How does a small protein grip a surface where greasy side chains lie among charged and polar ones? Covering hydrophobic groups pays, but any polar group stripped of its water needs a new partner. That is the problem posed by a largely helical site on the tyrosine-protein phosphatase domain of human dual specificity protein phosphatase 2.

Target sequence: GPVEILPYLFLGSCSHSSDLQGLQACGITAVLNVSASCPNHFEGLFRYKSIPVEDNQMVEISAWFQEAIGFIDWVKNSGGRVLVHCQAGISRSATICLAYLMQSRRVRLDEAFDFVKQRRGVISPNFSFMGQLLQFETQVLC

Starting design, a 66-residue minibinder: HEYEAESLEELETELAKLKEELEILPRVLAIYEKGRTSPRKIRKAKDRYREVKAEKEEVEEEIAER

Here is the predicted structure of the unmutated complex.
Amino acid sequence: GPVEILPYLFLGSCSHSSDLQGLQACGITAVLNVSASCPNHFEGLFRYKSIPVEDNQMVEISAWFQEAIGFIDWVKNSGGRVLVHCQAGISRSATICLAYLMQSRRVRLDEAFDFVKQRRGVISPNFSFMGQLLQFETQVLC
Amino acid sequence: HEYEAESLEELETELAKLKEELEILPRVLAIYEKGRTSPRKIRKAKDRYREVKAEKEEVEEEIAER
């Protein structure tokens, strides 16, 4: 099933996002879909936000960081739980979770990466996304 | 009417991007290695570093010829 990163923040794949019983068992109330290809399977049951990006080196995923963070914070402040997912739960959704942790906990990328990697061992954002996270680190920890 | 050569301004912009990437990639690689990220992604990052370094030298040489 989806992996708990924080009590209100879960990380997963498109397969996890299509598993109604798994989502309900985790208490998911909202879904942040960080993909262009995975559908929002249960509109009407969960609050959805889509970030329609591909997992490739040309994508400026950092342009979406503040919008994604705002949605996650909105869910948290509403007492809900959010699934952040992409197709495989390896690169795009992991990147968003890392950006969130860096800003919300004011930690460097290496600490955030270690935290998430310990919980979902397969995460591996592409190196362009890692570079964008390092630029974001400067903005957040100024 | 195909673009055959970049202007000096375009070359300087490209050079700045390449220099920035060369500053970032070693930090990304260090994080990948510490986190034991897949060998495939580590190899791709190392390959990209070598490519960017070679591209930077080519752009610098072209600028010097102008």
């Amino acid at each position: 099933g989806p992996v708990e990163i924080l009590p209100y923040l879960f990380l997963g794949s498109c397969s996890h996002s299509s598993d109604l019983q798994g989502l309900q068992a985790c208490g998911i109330t909202a879904v942040l879909n960080v993909s262009a290809s995975c559908p929002n399977h249960f509109e009407g049951l969960f609050r959805y936000k889509s970030i329609p990006v591909e997992d490739n080196q040309m994508v400026e995923i950092s342009a979406w960081f503040q919008e994604a963070i705002g949605f996650i914070d909105w869910v948290k402040n509403s007492g809900g739980r959010v699934l952040v997912h992409c197709q495989a739960g390896i690169s795009r959704s992991a990147t968003i979770c890392l950006a969130y942790l860096m800003q919300s906990r004011r930690v460097r990328l290496d600490e955030a990466f270690d935290f998430v990697k310990q919980r979902r061992g397969v995460i591996s954002p592409n190196f362009s996304f890692m570079g964008q996270l390092l630029q974001f680190e400067t903005q957040v920890l100024c | 009417h195909e673009y055959e050569a970049e202007s000096l301004e375009e070359l300087e912009t490209e050079l700045a991007k390449l220099k920035e990437e060369l500053e970032i990639l070693p930090r990304v690689l260090a994080i990948y290695e510490k986190g034991r990220t897949s060998p495939r992604k580590i190899r791709k990052a190392k390959d990209r570093y070598r490519e960017v370094k070679a591209e930077k030298e080519e752009v610098e040489e072209e600028i010097a010829e102008r």

All structures and outcomes here are computed, and none is measured. Each mutant is made from the best design so far, the incumbent, and compared with it. Mutations are always in the binder.

What happens when Lys41→Val, Asp47→Glu and Lys53→Glu are made together in helix 2? Lys41 lies against the target's Ser124 and hydrogen-bonds to its side chain and backbone, while the other two have no steady partner on the target.

Result: Predicted binding is unchanged, and the starting design stays. Val41 only grazes Ser124. The binder's Tyr32 gains contact with target Phe113, while helix 1 loses some of its hold on target Phe127. The lysine's hydrogen bonds appear dispensable, perhaps because water replaces them readily.

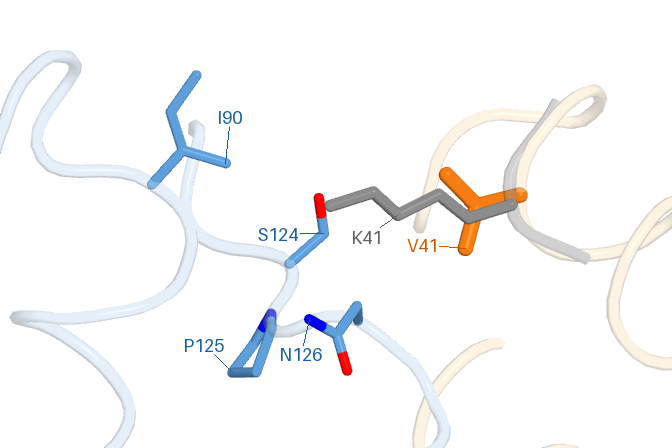
Lys41→Val near target Ser124, Pro125 and Asn126, with the old side chain gray, the new one orange and target residues blue. The close-ups each come from a single predicted structure, whose polar contacts are dashed; only those that persist from model to model count as bonds in the text.

Glu20, in helix 1, hydrogen-bonds to the target's Gln135. How does Glu20→Thr fare?

Result: The mutation is predicted to be tolerated, but is not kept. The shorter threonine hardly reaches Gln135, and binder Ile24 picks up contact with target Leu134. This hydrogen bond, too, seems to contribute little.

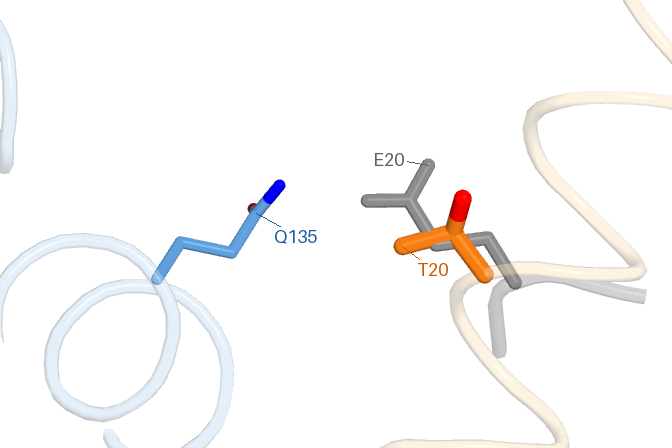
Glu20→Thr beside target Gln135.

Arg27, in helix 1, rests on target Leu134 and forms a salt bridge with target Glu137, close to the like charge of target Arg108. What does Arg27→Val do?

Result: Predicted affinity is far lower, and the incumbent stands. The mutant cannot be placed reliably on the target, so there are no new contacts to read. Valine may be too short to cover Leu134, and its branching next to the backbone suits a helix poorly.

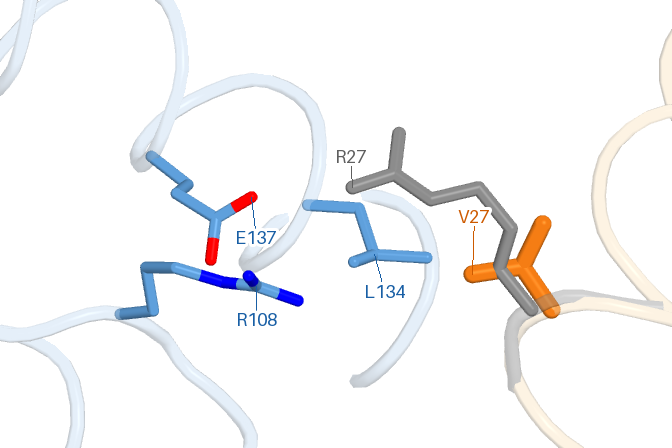
Arg27→Val with target Arg108, Leu134 and Glu137.

Its neighbor Val28 sits against the target's Phe127 and Met130. What follows from Val28→Trp?

Result: This mutant is predicted to bind more weakly and is set aside. Its bound position is also uncertain. A plausible reading is that tryptophan, though hydrophobic, is too large for the space valine occupies.

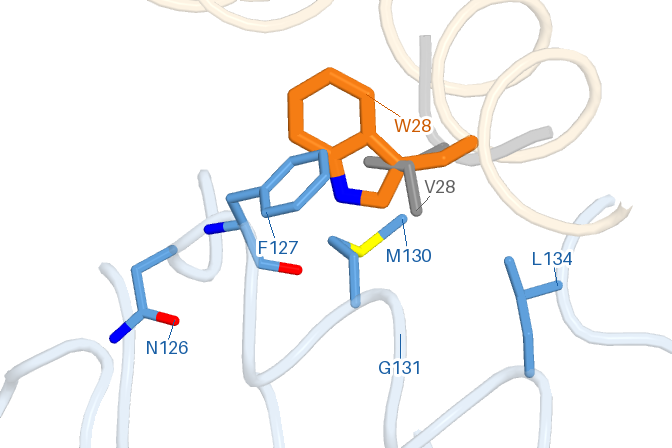
Val28→Trp among target Phe127, Met130, Gly131 and Leu134.

Ile24 in helix 1 contacts target Gly131 and Gln135. Thr37 in the loop only brushes target Phe113, Lys117 and Ser124, and Ala45 in helix 2 just reaches target Phe127. What comes of combining Ile24→Asp, Thr37→Gln and Ala45→Val?

Result: Predicted binding is improved, and all three mutations pass into a new incumbent. Asp24 lies against target Leu134, Gln37 touches and hydrogen-bonds to Ser124, and Val45 settles onto Phe127. Elsewhere, binder Arg27 gains a salt bridge to target Asp110, and binder Leu25 leaves Phe127. The longer side chains at 37 and 45 may close gaps, but no single mutation can be credited.

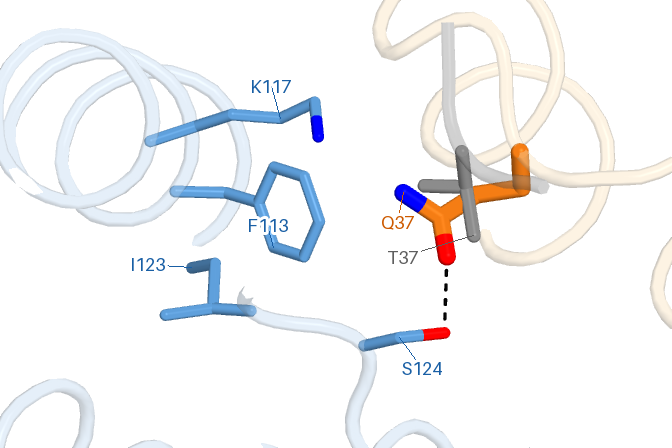
Thr37→Gln with target Phe113, Lys117, Ile123 and Ser124.

Binder Arg27 now pairs with the target's Asp110 and Glu137, still lying on Leu134 and near Arg108. How does Arg27→Tyr compare?

Result: Predicted affinity is about the same, so arginine stays. Tyrosine gives up the salt bridges but keeps the Leu134 contact. Other contacts shift, with binder Tyr32 losing its hydrogen bonds to the target backbone and trading target Phe127 for Phe113. Set beside the valine mutant, this suggests that reaching Leu134 matters more than positive charge.

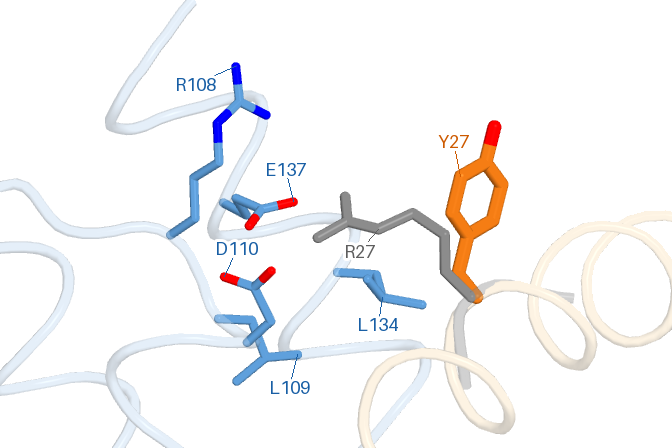
Arg27→Tyr with target Arg108, Asp110, Leu134 and Glu137.

Gly35, at the end of helix 1, makes only glancing contact with target Phe113 and Lys117. What is the effect of Gly35→Phe?

Result: The calculation favors this mutant, which becomes the incumbent. The new ring lies against the target's Asp110, Phe113, Asp114 and Lys117. Binder Lys34 takes over the Asp110 salt bridge from Arg27, while binder Ile31 loses touch with Asp110, and Asp24 with target Leu134. The gain probably comes from covering an aromatic ring and the carbon portions of charged side chains, which glycine leaves exposed.

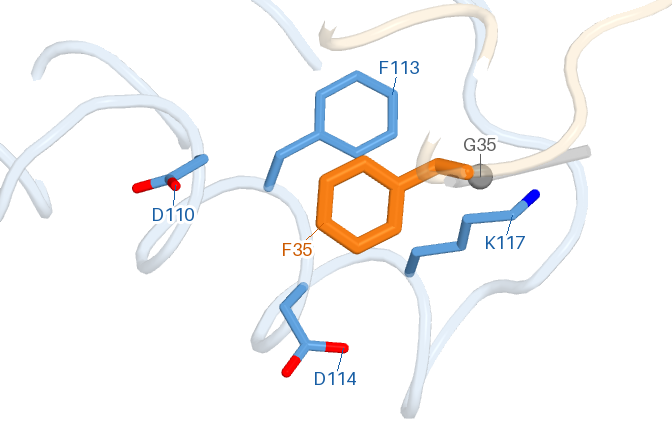
Gly35→Phe with target Asp110, Phe113, Asp114 and Lys117.

In this incumbent, Asp24 touches and hydrogen-bonds to target Gln135, as Gln37 does to target Ser124. Tyr32, in helix 1, lies on target Phe127 and Met130 and hydrogen-bonds to the backbone of target Pro125 and Phe127. What do Asp24→Asn, Tyr32→Trp and Gln37→Leu do together?

Result: Predicted binding is greatly reduced, and none of the three is kept. Asn24 contacts target Leu134, Trp32 meets target Asn126, Phe127 and Met130, and Leu37 still touches Ser124, but the hydrogen bonds at all three positions are gone. Binder Val28 and Arg48 also lose Phe127. Lost polar pairing or tryptophan's bulk could be responsible, and the combination does not separate them.

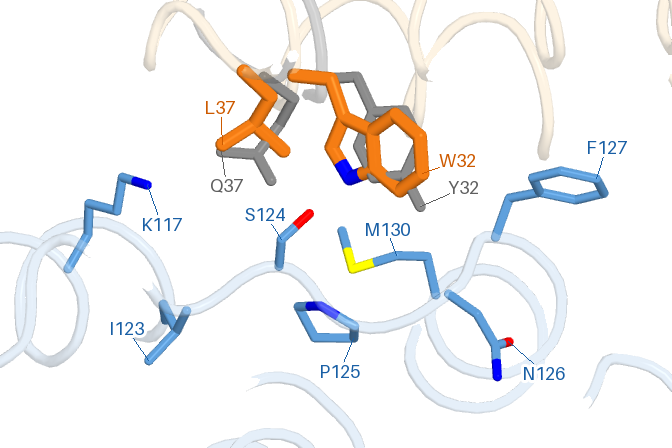
Tyr32→Trp and Gln37→Leu with target Ser124, Pro125, Asn126, Phe127 and Met130.

What about Val28→Thr, which puts a hydroxyl in place of one methyl on the side chain touching target Phe127 and Met130?

Result: The calculation shows no clear preference, and valine remains. Threonine keeps both contacts. Given the tryptophan outcome, size seems to count for more here than strict hydrophobicity.

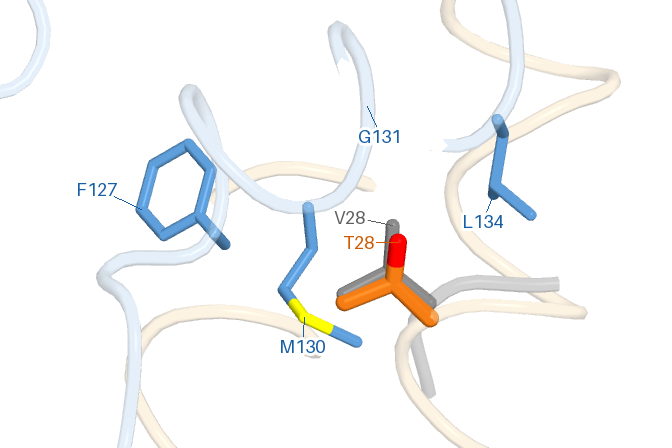
Val28→Thr with target Phe127, Met130, Gly131 and Leu134.

Glu6 lies in a loop near the binder's N-terminus and has no lasting contact with the target. How does Glu6→Met turn out?

Result: Predicted binding is unchanged, as is the incumbent. Methionine finds no steady partner either. Although a few contacts shift elsewhere, the position is probably too remote to matter.

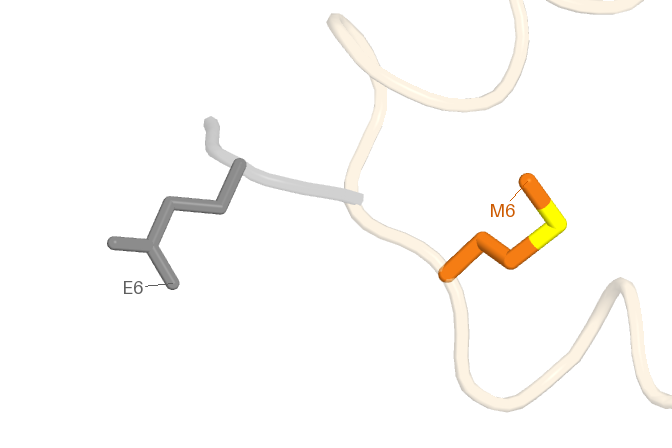
Glu6→Met, with the old binder laid onto the new pose and no target residue close enough to draw.

Binder Arg27 still sits on target Leu134, paired with the target's Glu137 and close to its Arg108. What happens when Arg27→Glu reverses the charge?

Result: The mutant is predicted to bind slightly more tightly and takes over as incumbent. Glu27 keeps the Leu134 contact and forms a salt bridge with Arg108, but now has Glu137 as a like-charged neighbor. Binder Asp24 regains Leu134, and binder Ile31 regains target Asp110. Exchanging one attraction and repulsion for another such pair may explain why the gain is small.

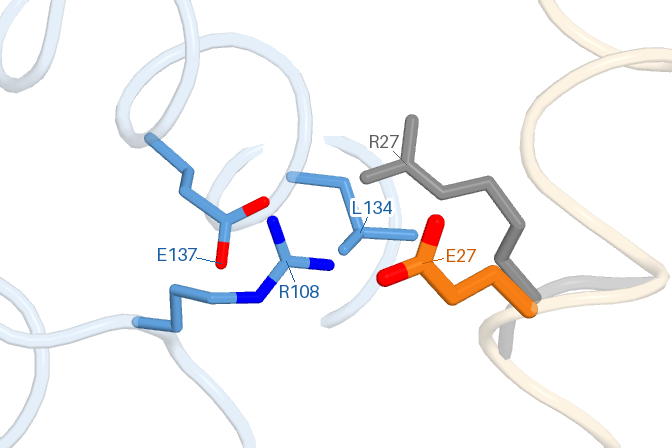
Arg27→Glu with target Arg108, Leu134 and Glu137.

Arg48, in helix 2, leans on target Phe127. Where does Arg48→Tyr leave the design?

Result: The swap is predicted to be tolerated, with no clear gain, and is not carried forward. Tyrosine leans on the same ring, which suggests that either a long or a flat side chain can cover it.

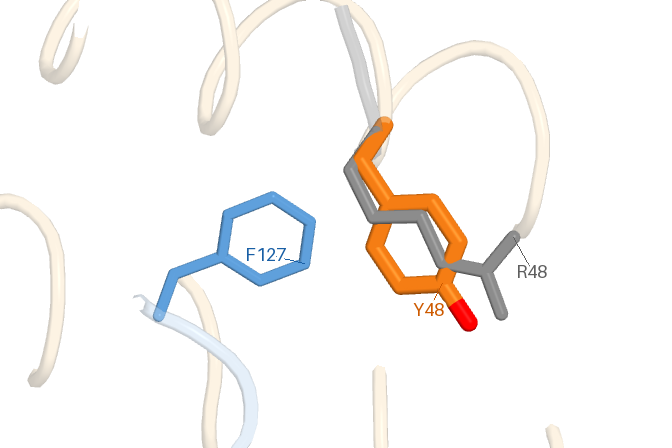
Arg48→Tyr beside target Phe127.

In the loop, Gln37 contacts target Ser124 and shares a hydrogen bond with it. What does Gln37→Glu bring?

Result: Predicted affinity is lower, so glutamine stays. Glu37 keeps both interactions and even adds a salt bridge to target Lys117. However, binder Phe35 loses Lys117, binder Glu27 loses its bridge to target Arg108, and binder Lys41 no longer lies against Ser124. The new ion pair may not repay those losses and the cost of partly burying a charge.

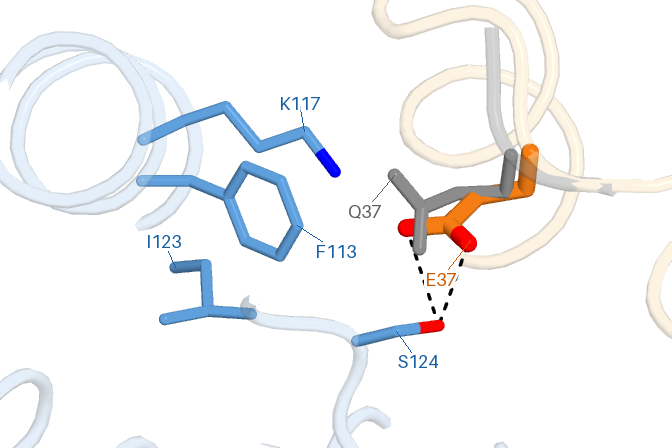
Gln37→Glu with target Phe113, Lys117, Ile123 and Ser124.

The incumbent's Lys41 touches target Ser124 and hydrogen-bonds to its side chain and backbone. How does Lys41→Ala fare on its own?

Result: Predicted binding holds level, and lysine is retained. Alanine scarcely meets Ser124, but binder Gln37 gains contact with target Phe113 and hydrogen bonds to the target's Lys117 and Ile123 backbone. That may compensate, although the earlier valine mutant, which lacks Gln37, suggests the lysine simply adds little.

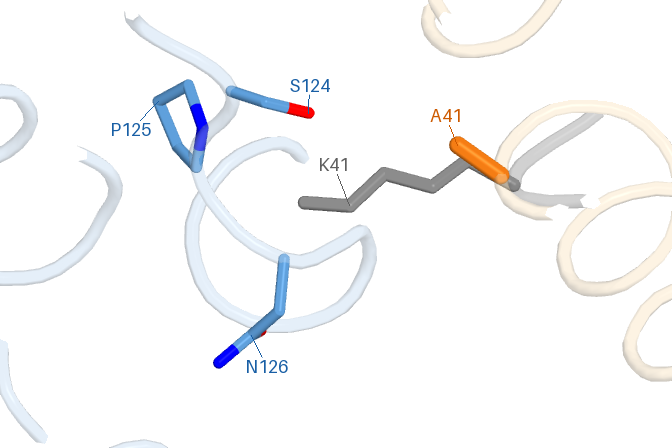
Lys41→Ala near target Ser124, Pro125 and Asn126.

Val45, in helix 2, rests against target Phe127. What is the outcome of Val45→Trp?

Result: The mutation is predicted to be damaging and is dropped. Despite its size, tryptophan only skims Phe127. In helix 1, binder Asp24 and Glu27 lose target Leu134, and the salt bridge to target Arg108 breaks. The large ring probably fits poorly and nudges the binder out of position.

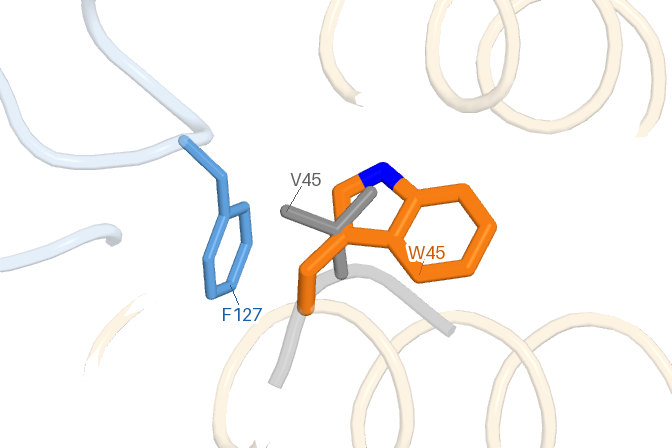
Val45→Trp beside target Phe127.

The best design overall carries Ile24→Asp, Arg27→Glu, Gly35→Phe, Thr37→Gln and Ala45→Val. It is predicted to bind far more tightly than the start, and its interface is modelled with confidence.

Final sequence: HEYEAESLEELETELAKLKEELEDLPEVLAIYEKFRQSPRKIRKVKDRYREVKAEKEEVEEEIAER

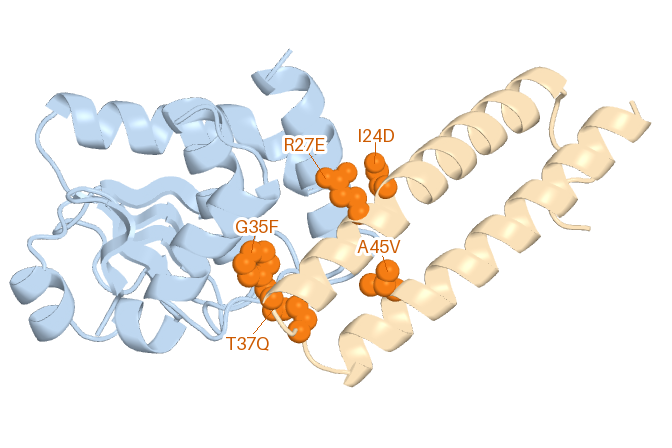
The final complex, with the target pale blue, the binder pale orange and side chains that differ from the start as orange spheres.

The predictions favor a binder whose first helix covers the target's hydrophobic Phe113, Phe127, Met130 and Leu134. That means a small side chain at binder position 28, valine or threonine, and phenylalanine in preference to glycine at 35. Between them, Ile31, which is never varied, contacts the target's Leu109, Asp110, Phe113 and Met130, and Tyr32 combines ring packing with hydrogen bonds to the target backbone. Position 27 appears to need enough length to reach Leu134, with glutamate slightly preferred.

Around this core, the calculation favors Asp24, Gln37 and Val45 as a set, meeting target Gln135, Ser124 and Phe127 respectively. The neutral amide is preferred to the acid at 37, and compact valine to tryptophan at 45. Binder positions 6, 20, 41, 47, 48 and 53 accept the substitutions tried. The predictions argue against valine at 27, tryptophan at 28 or 45, glutamate at 37, and the combination of Asn24, Trp32 and Leu37.